Scientist: The target is Tetratricopeptide, with the sequence MAELPKITLLALLIALEQLETPLGPQEKQALENTAQQLYLDPDDWDFIKEGLMAVVEANPKLSHNYCAALAQLQMIKGNIPSEQMFTQEEVETELPRENKEPTTFGFFEGEPDRESDEILNLTIDVLTRKEPEKAVKNLSFLKRLRSQLSKPQTL

The starting minibinder is SEPIDLAAMSPKERQRLLLRAVTSGQLELFLARTGASEEEIRDLVAPFPPAPQRRIMAQYEAWRAAQ

Computed backbone of the complex, before any changes:
């Protein structure tokens, strides 16, 4: 079964949102490098993920937040009800656009998934900011998603 | 360690190798293994948007200045 990049990216965004201390310069640089790789060569995901996880694992608070979010997202297989998804207008209001370049490469070759394209673009936008851990806190989407994930699961 | 023949790789694979090297701080190893010239690096990054191009070329120039 293919691993879904969107689950990792969502878990990362949630983990950043819950972070209460600033990222250090090396962490910010590594996240910007991840964003560049995702932007220029998203199909290299297995390699990109290794670099991203090295950053996460080196930060104990980020790692803790990431693992908790990942476990919750895996319970719903990364499926977000359409009512909970963000709109482009919402993101533009909460993360004003600056010098953003359109993607010219194919996005997640294989199964088409509009939701994954939107999550990838959001992630790239956040990770290229001067303070990704602060920018991500402006996103109403992540507050809604965390609320959804905190509900008891009836199986 | 082992030489890499860029000519035997597809253009996408060449770009991927370069991108991996610059984002992991291994540009020197990439140059040693591939023998790539400045012009070849410039050609590899030419399809990228201008900002990534400048960032990668700045890394190359910094390495070159340290030689």
């Amino acid at each position: 079964m293919a691993e879904l990049p969107k689950i990792t990216l969502l878990a990362l965004l949630i983990a950043l949102e819950q972070l209460e201390t600033p990222l250090g310069p090396q962490e910010k640089q590594a996240l910007e490098n991840t964003a560049q790789q995702l932007y220029l060569d998203p199909d290299d995901w297995d390699f990109i993920k290794e670099g991203l996880m090295a950053v996460v694992e080196a930060n104990p608070k980020l790692s803790h937040n990431y693992c908790a979010a990942l476990a919750q997202l895996q319970m719903i297989k990364g499926n977000i009800p359409s009512e909970q998804m963000f709109t482009q207008e919402e993101v533009e209001t909460e993360l004003p656009r600056e010098n953003k370049e359109p993607t010219t490469f194919g996005f997640f070759e294989g199964e088409p998934d509009r939701e994954s394209d939107e999550i990838l673009n959001l992630t790239i936008d956040v990770l290229t900011r001067k303070e990704p851990e602060k920018a991500v806190k402006n996103l109403s989407f992540l507050k809604r998603l965390r609320s959804q994930l905190s509900k008891p699961q009836t199986l | 360690s082992e030489p890499i023949d860029l000519a035997a790789m597809s253009p996408k694979e060449r770009q991927r190798l370069l991108l991996r090297a610059v984002t992991s701080g291994q540009l020197e190893l990439f140059l040693a293994r591939t023998g790539a010239s400045e012009e070849e690096i410039r050609d590899l990054v030419a399809p990228f948007p201008p900002a990534p191009q400048r960032r990668i070329m700045a890394q190359y120039e910094a390495w070159r200045a340290a030689q």

Every structure and binding outcome here comes from prediction, and none from measurement.

The first round is Arg20Asp. The binder's Arg20, on helix 1, forms a salt bridge with the target's Asp44 and rests against its Phe47. How is predicted binding affected?

Colleague: Negatively, and by a lot. The variant has no reliable placement on the target. Aspartate puts a negative charge near Asp44 and is much shorter than arginine, so it probably turns attraction into repulsion and gives up the Phe47 contact.

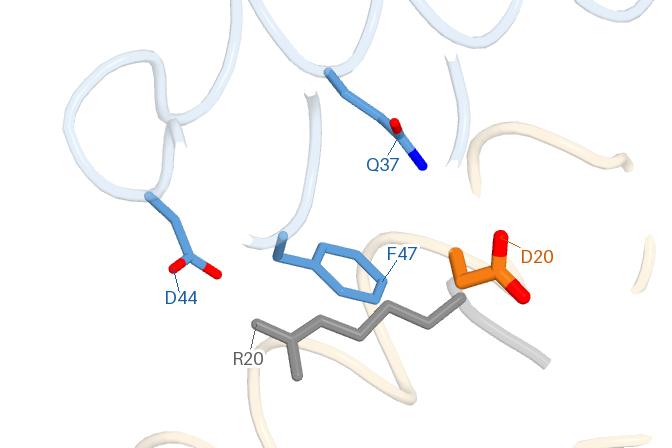
Arg20Asp is shown with the old side chain in gray, the new one in orange, and the target's Gln37, Asp44 and Phe47 in blue. Throughout, dashed lines are the polar contacts of just the one model drawn; some don't hold up in repeat predictions, and the text doesn't count them.

Scientist: One helical turn away, the binder's Arg16 forms salt bridges with the target's Asp41 and Asp44 and lies against the latter. Is Arg16Thr expected to enhance or reduce affinity?

Colleague: It's expected to reduce it. Threonine hydrogen-bonds to Asp41 and still touches Asp44, but both salt bridges go. A neutral hydroxyl seems a poor replacement for a positive charge between two carboxylates.

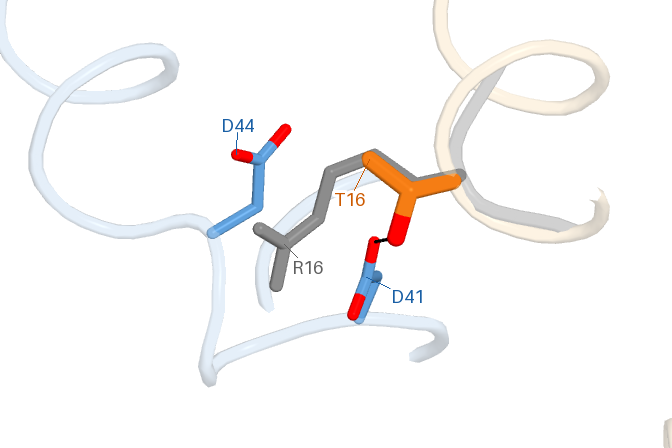
Arg16Thr is shown beside the target's Asp41 and Asp44, with the old binder laid onto the new pose.

Scientist: On the binder's helix 4, Arg55 only grazes the target's Gln36. Is the Arg55Ala variant predicted to be the better binder?

Colleague: No, it's predicted to be comparable, so the starting design remains the baseline. Alanine just brushes the target's Phe107. The arginine apparently contributes little in this design.

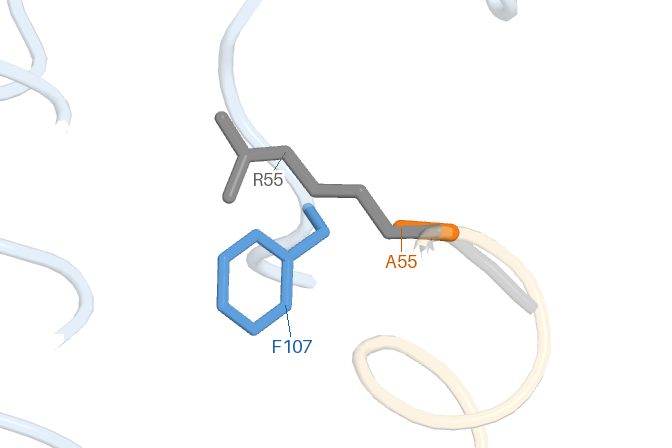
Arg55Ala is shown near the target's Phe107, with the old binder laid onto the new pose.

Scientist: Back to the binder's Arg20, which meets the target's Asp44 and Phe47. What does Arg20His do to predicted binding?

Colleague: It weakens it. Histidine makes no lasting contact, and the binder shifts. Its Arg16, Val22 and Pro52 gain contacts with the target's Phe47, Phe107 and Tyr39, respectively. But Arg16 loses its Asp41 salt bridge and its packing against Asp44, and the binder's Thr23 loses a backbone hydrogen bond to the target's Asn33. Histidine, shorter and mostly uncharged, probably cannot hold Asp44 as arginine does.

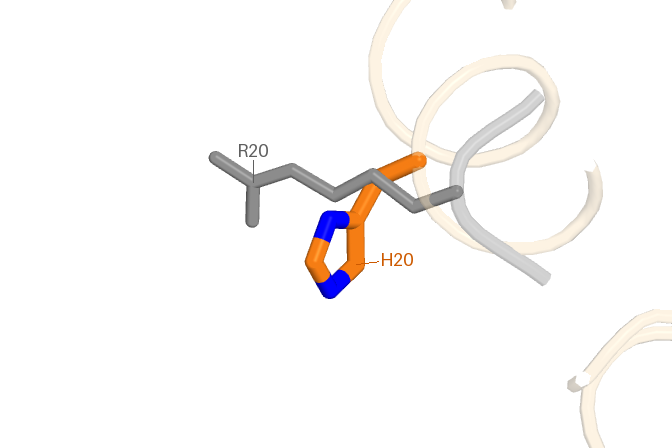
Arg20His is shown with the old binder laid onto the new pose and no target residue close enough to draw.

Scientist: The binder's Met9 sits in a loop and has no consistent contact with the target. Should Met9Leu raise or lower affinity?

Colleague: It's expected to raise it, and this variant becomes the baseline. Leucine has no consistent contact either, so the contacts don't explain the gain. An effect on the binder's own packing is possible, but that is a guess.

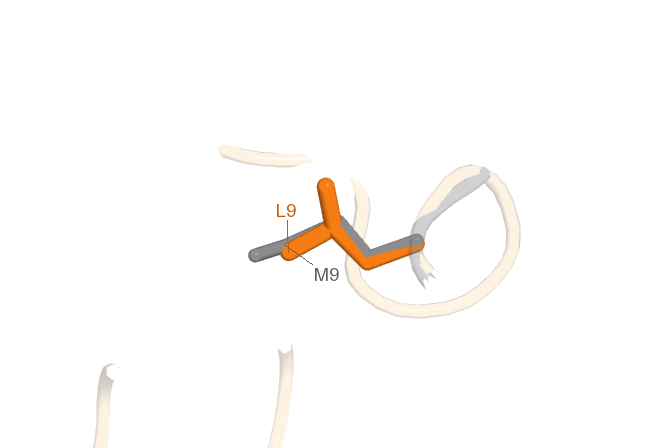
Met9Leu is shown with the old binder laid onto the new pose and no target residue in range.

Scientist: With Leu9 carried forward, the next round is Arg16Asn, replacing the binder arginine that bridges the target's Asp41 and Asp44. Is this predicted to bind better?

Colleague: No, far worse, and no dependable bound arrangement emerges. Like threonine, asparagine is polar but short and neutral, which again suggests that these aspartates call for charge and reach.

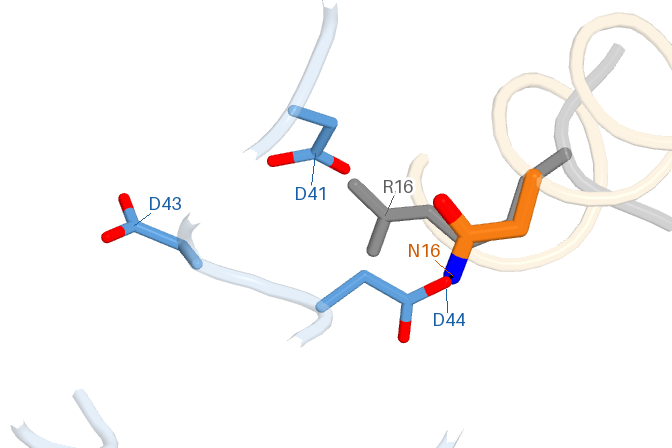
Arg16Asn is shown with the target's Asp41, Asp43 and Asp44.

Scientist: Leu19, on the binder's helix 1, nestles against the target's Leu40. How is modelled binding affected by Leu19Phe?

Colleague: Very negatively. The binder no longer settles convincingly on the target. Phenylalanine is still hydrophobic, so the likely problem is shape: a broad, rigid ring may not fit where the two leucines meet.

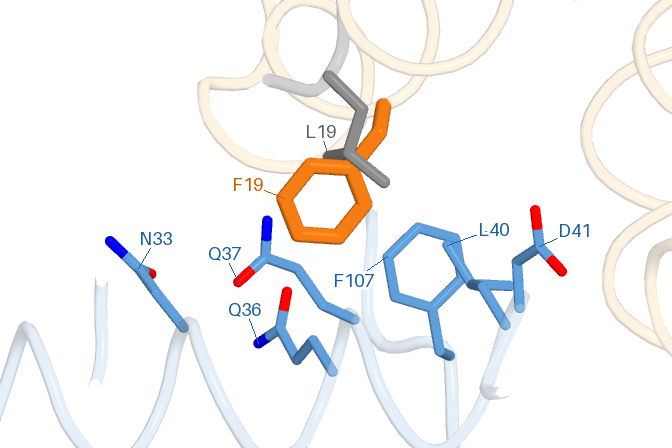
Leu19Phe is shown with the target's Asn33, Gln36, Gln37, Leu40, Asp41 and Phe107.

Scientist: In the baseline, Lys12 on the binder's helix 1 makes a salt bridge with the target's Asp41. Is Lys12Glu expected to be affinity-enhancing or affinity-reducing?

Colleague: It's expected to be strongly reducing. Glutamate finds no stable partner, and the pose moves. The binder's Leu19 now touches Asp41, while its Thr23 stops packing against the target's Asn33. The acidic patch probably repels the reversed charge.

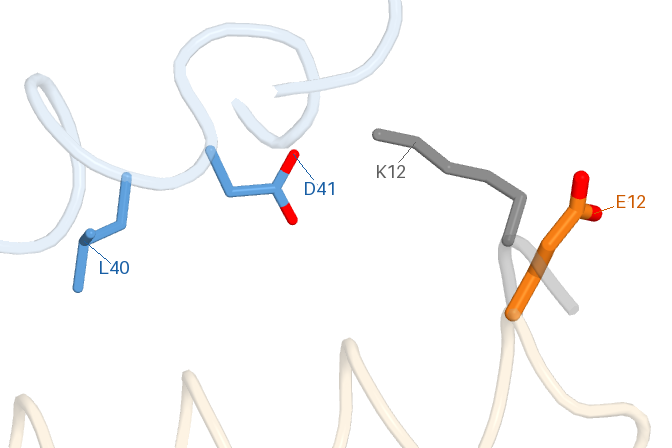
Lys12Glu is shown with the target's Leu40 and Asp41.

Scientist: The binder's Arg55 hydrogen-bonds to the target's Gln36 in this baseline. Is the Arg55His variant predicted to be the better binder?

Colleague: No, it's predicted to be worse. Histidine lies against the target's Thr104 and Phe105 instead, and the binder changes position. Since alanine is tolerated in the starting design, the cost may come more from the ring favoring a different pose than from losing arginine.

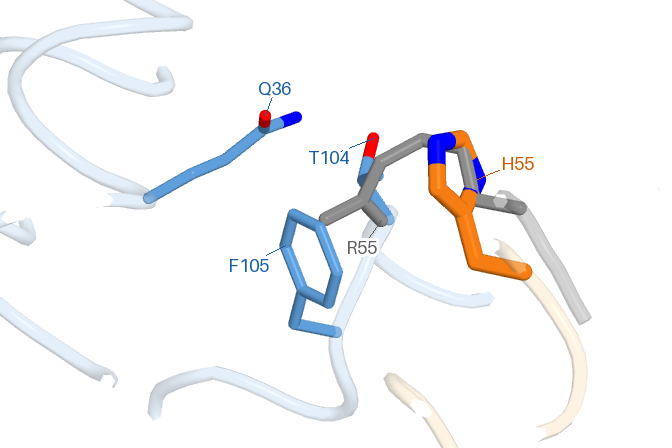
Arg55His is shown with the target's Gln36, Thr104 and Phe105.

Scientist: Leu19Tyr again replaces the binder leucine that sits against the target's Leu40. How does predicted binding respond?

Colleague: It falls sharply, with no trustworthy pose from which to read contacts. Tyrosine fares like phenylalanine, which supports the idea that an aromatic ring is too bulky here.

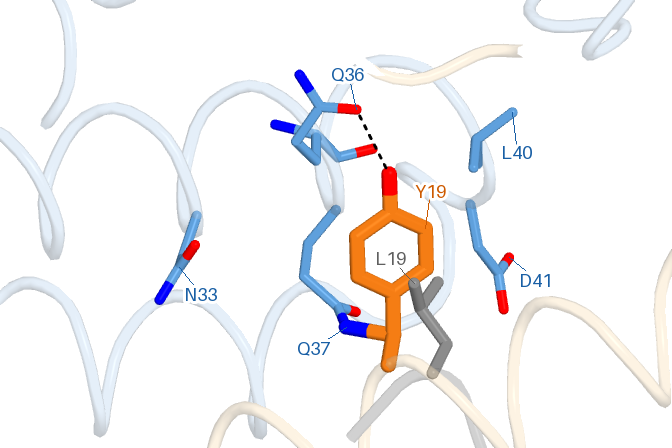
Leu19Tyr is shown with the target's Asn33, Gln36, Gln37, Leu40 and Asp41.

Scientist: Ala62, on the binder's helix 4, makes no sustained contact with the target. Is Ala62Arg expected to strengthen or weaken binding?

Colleague: It's expected to weaken it. The arginine finds no partner on the target either, though the binder's Leu19 gains a contact with the target's Gln37. Those contacts leave the loss unexplained, but extra positive charge evidently doesn't help just anywhere.

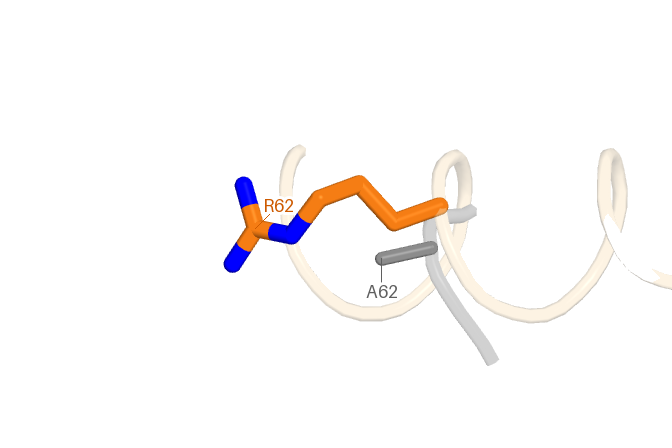
Ala62Arg is shown with no target residue near enough to draw.

Scientist: Pro52, also on the binder's helix 4, lies against the target's Tyr39 and Leu40. Does Pro52Val give a better predicted binder?

Colleague: No, a worse one. Valine keeps Leu40 but loses Tyr39, and the pose shifts. The binder's Phe48 comes off Leu40, its Pro49 comes off Tyr39, and its Thr23 packs against the target's Gln36 instead of Asn33. Proline's rigid ring may shape this stretch so that several hydrophobic contacts form together.

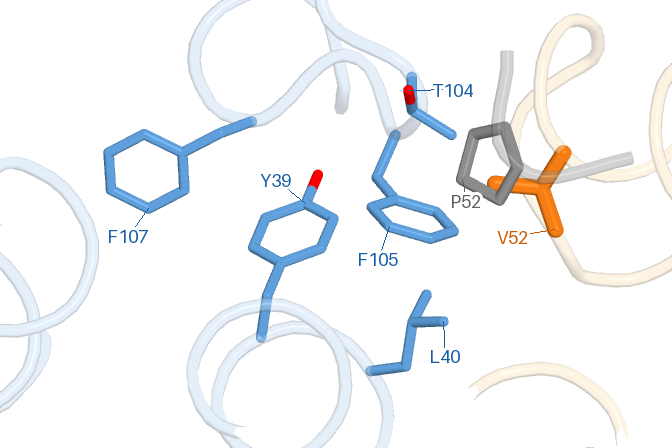
Pro52Val is shown with the target's Tyr39, Leu40, Thr104, Phe105 and Phe107.

Scientist: Thr23, on the binder's helix 1, touches the target's Asn33 and Gln37, with a backbone hydrogen bond to the former and another hydrogen bond to the latter. Is Thr23Tyr expected to enhance or reduce affinity?

Colleague: It's expected to enhance it, so Tyr23 joins Leu9 in the baseline. Those hydrogen bonds go, but tyrosine spreads across the target's Asn33, Gln36, Gln37 and Leu40. The binder's Arg55 also moves its hydrogen bond from Gln36 to Asn33. Broader packing probably outweighs the lost bonds, since exposed polar groups can bond to water instead.

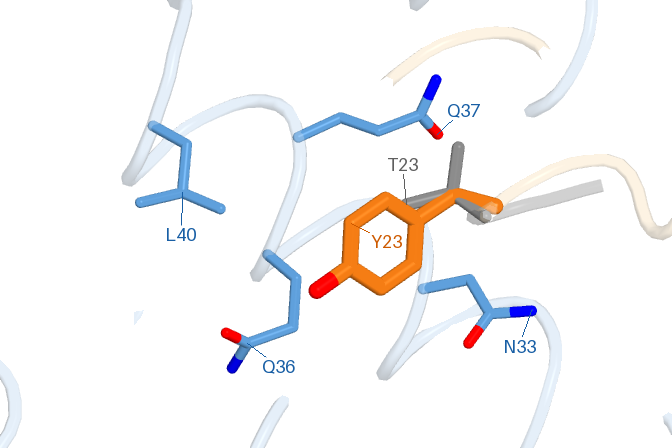
Thr23Tyr is shown with the target's Asn33, Gln36, Gln37 and Leu40.

Scientist: On that baseline comes Leu19Arg, at the binder leucine touching the target's Leu40. Is this variant predicted to bind better?

Colleague: No, it's predicted to be worse. Arginine touches the target's Leu40 and Asp41 and forms a salt bridge with the latter, while the binder's Tyr23 gains a hydrogen bond to the target's Gln36. But the binder shifts: its Lys12 loses the Asp41 bridge, and its Pro49 and Pro52 leave the target's Tyr39 and Leu40. The new bridge seems merely to replace an existing one, at the expense of hydrophobic packing.

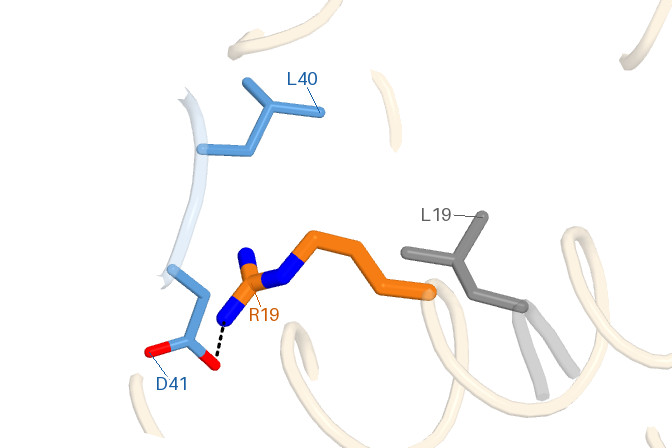
Leu19Arg is shown with the target's Leu40 and Asp41.

Scientist: Pro49, in a binder loop, rests on the target's Tyr39. How is predicted binding affected by Pro49Ala?

Colleague: Negatively. Alanine only skims Tyr39. Proline rings sit well against aromatic side chains and stiffen loops, so the substitution may cost both surface contact and rigidity.

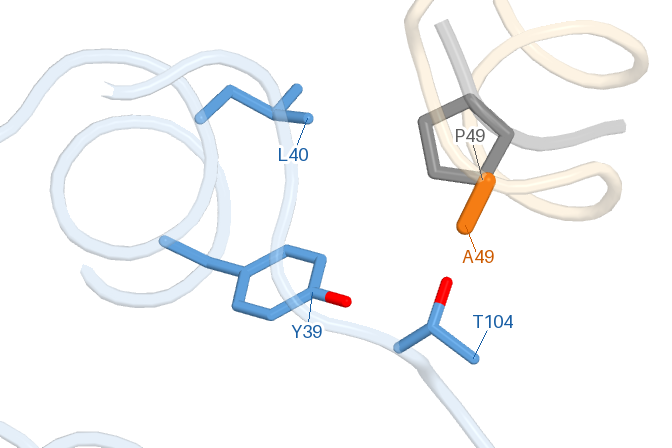
Pro49Ala is shown with the target's Tyr39, Leu40 and Thr104.

Scientist: Arg20Tyr replaces the binder arginine that pairs with the target's Asp44 and leans on its Phe47. Is that expected to raise or lower affinity?

Colleague: It's expected to lower it greatly, and the binder's placement becomes uncertain. A ring could in principle meet Phe47, but tyrosine cannot supply the salt bridge. Together with aspartate and histidine, it points to a need for a long, positive side chain.

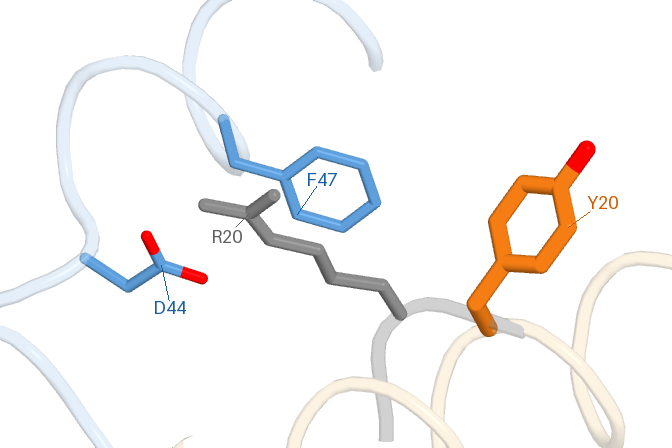
Arg20Tyr is shown with the target's Asp44 and Phe47.

Scientist: And Arg16Tyr, where the binder pairs with the target's Asp41 and Asp44? Is that variant predicted to be the better binder?

Colleague: No, it's predicted to be much worse, with no credible docked structure. Tyrosine is larger than threonine or asparagine but also neutral, so the missing charge is the likeliest common cause.

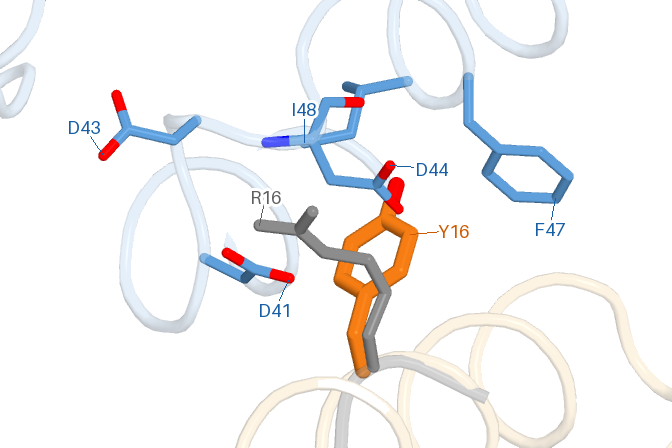
Arg16Tyr is shown with the variant laid onto the earlier design's pose, beside the target's Asp41, Asp43, Asp44, Phe47 and Ile48.

Scientist: Which design comes out best overall?

Colleague: The one carrying Met9Leu and Thr23Tyr. It is predicted to bind far better than the starting design, and its interface is modelled with confidence. Its sequence is SEPIDLAALSPKERQRLLLRAVYSGQLELFLARTGASEEEIRDLVAPFPPAPQRRIMAQYEAWRAAQ

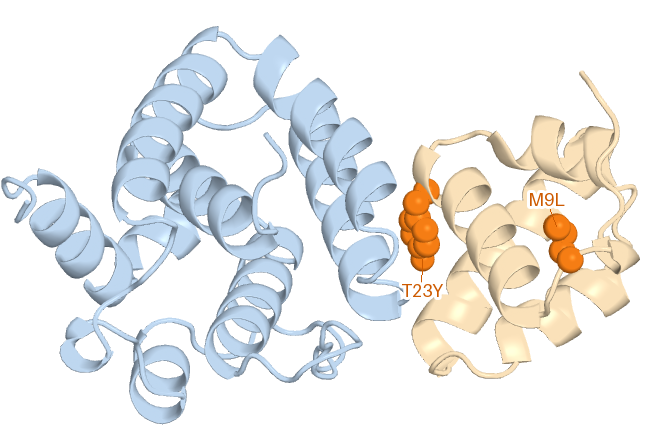
The final complex is shown with the target in pale blue, the binder in pale orange, and the binder's Leu9 and Tyr23 side chains as orange spheres.

Scientist: So what does this target want from a binder?

Colleague: The predictions favor long, positive side chains on helix 1, facing the target's acidic loop. The binder's Lys12 pairs with Asp41, Arg16 with both Asp41 and Asp44, and Arg20 with Asp44 while lying against the target's Phe47.

Beside those charges, they favor closely fitted hydrophobic packing. The binder's Leu19, Phe48 and Pro52 gather around the target's Leu40, and its Pro49 rests on the target's Tyr39. Binder position 23 does better with tyrosine than threonine, covering the target's helix from Asn33 to Leu40. Leucine is preferred to methionine at position 9, for reasons the contacts don't reveal. The binder's Arg55 ends up with a salt bridge to the target's Glu32 and a hydrogen bond to its Asn33, though no round isolates their value.

The predictions argue against neutral replacements at binder positions 16 and 20, acidic ones at 12 and 20, aromatic rings or arginine at 19, histidine at 55, arginine at 62, and giving up the prolines at 49 and 52. They also favor keeping the established pose over gaining a contact that displaces it.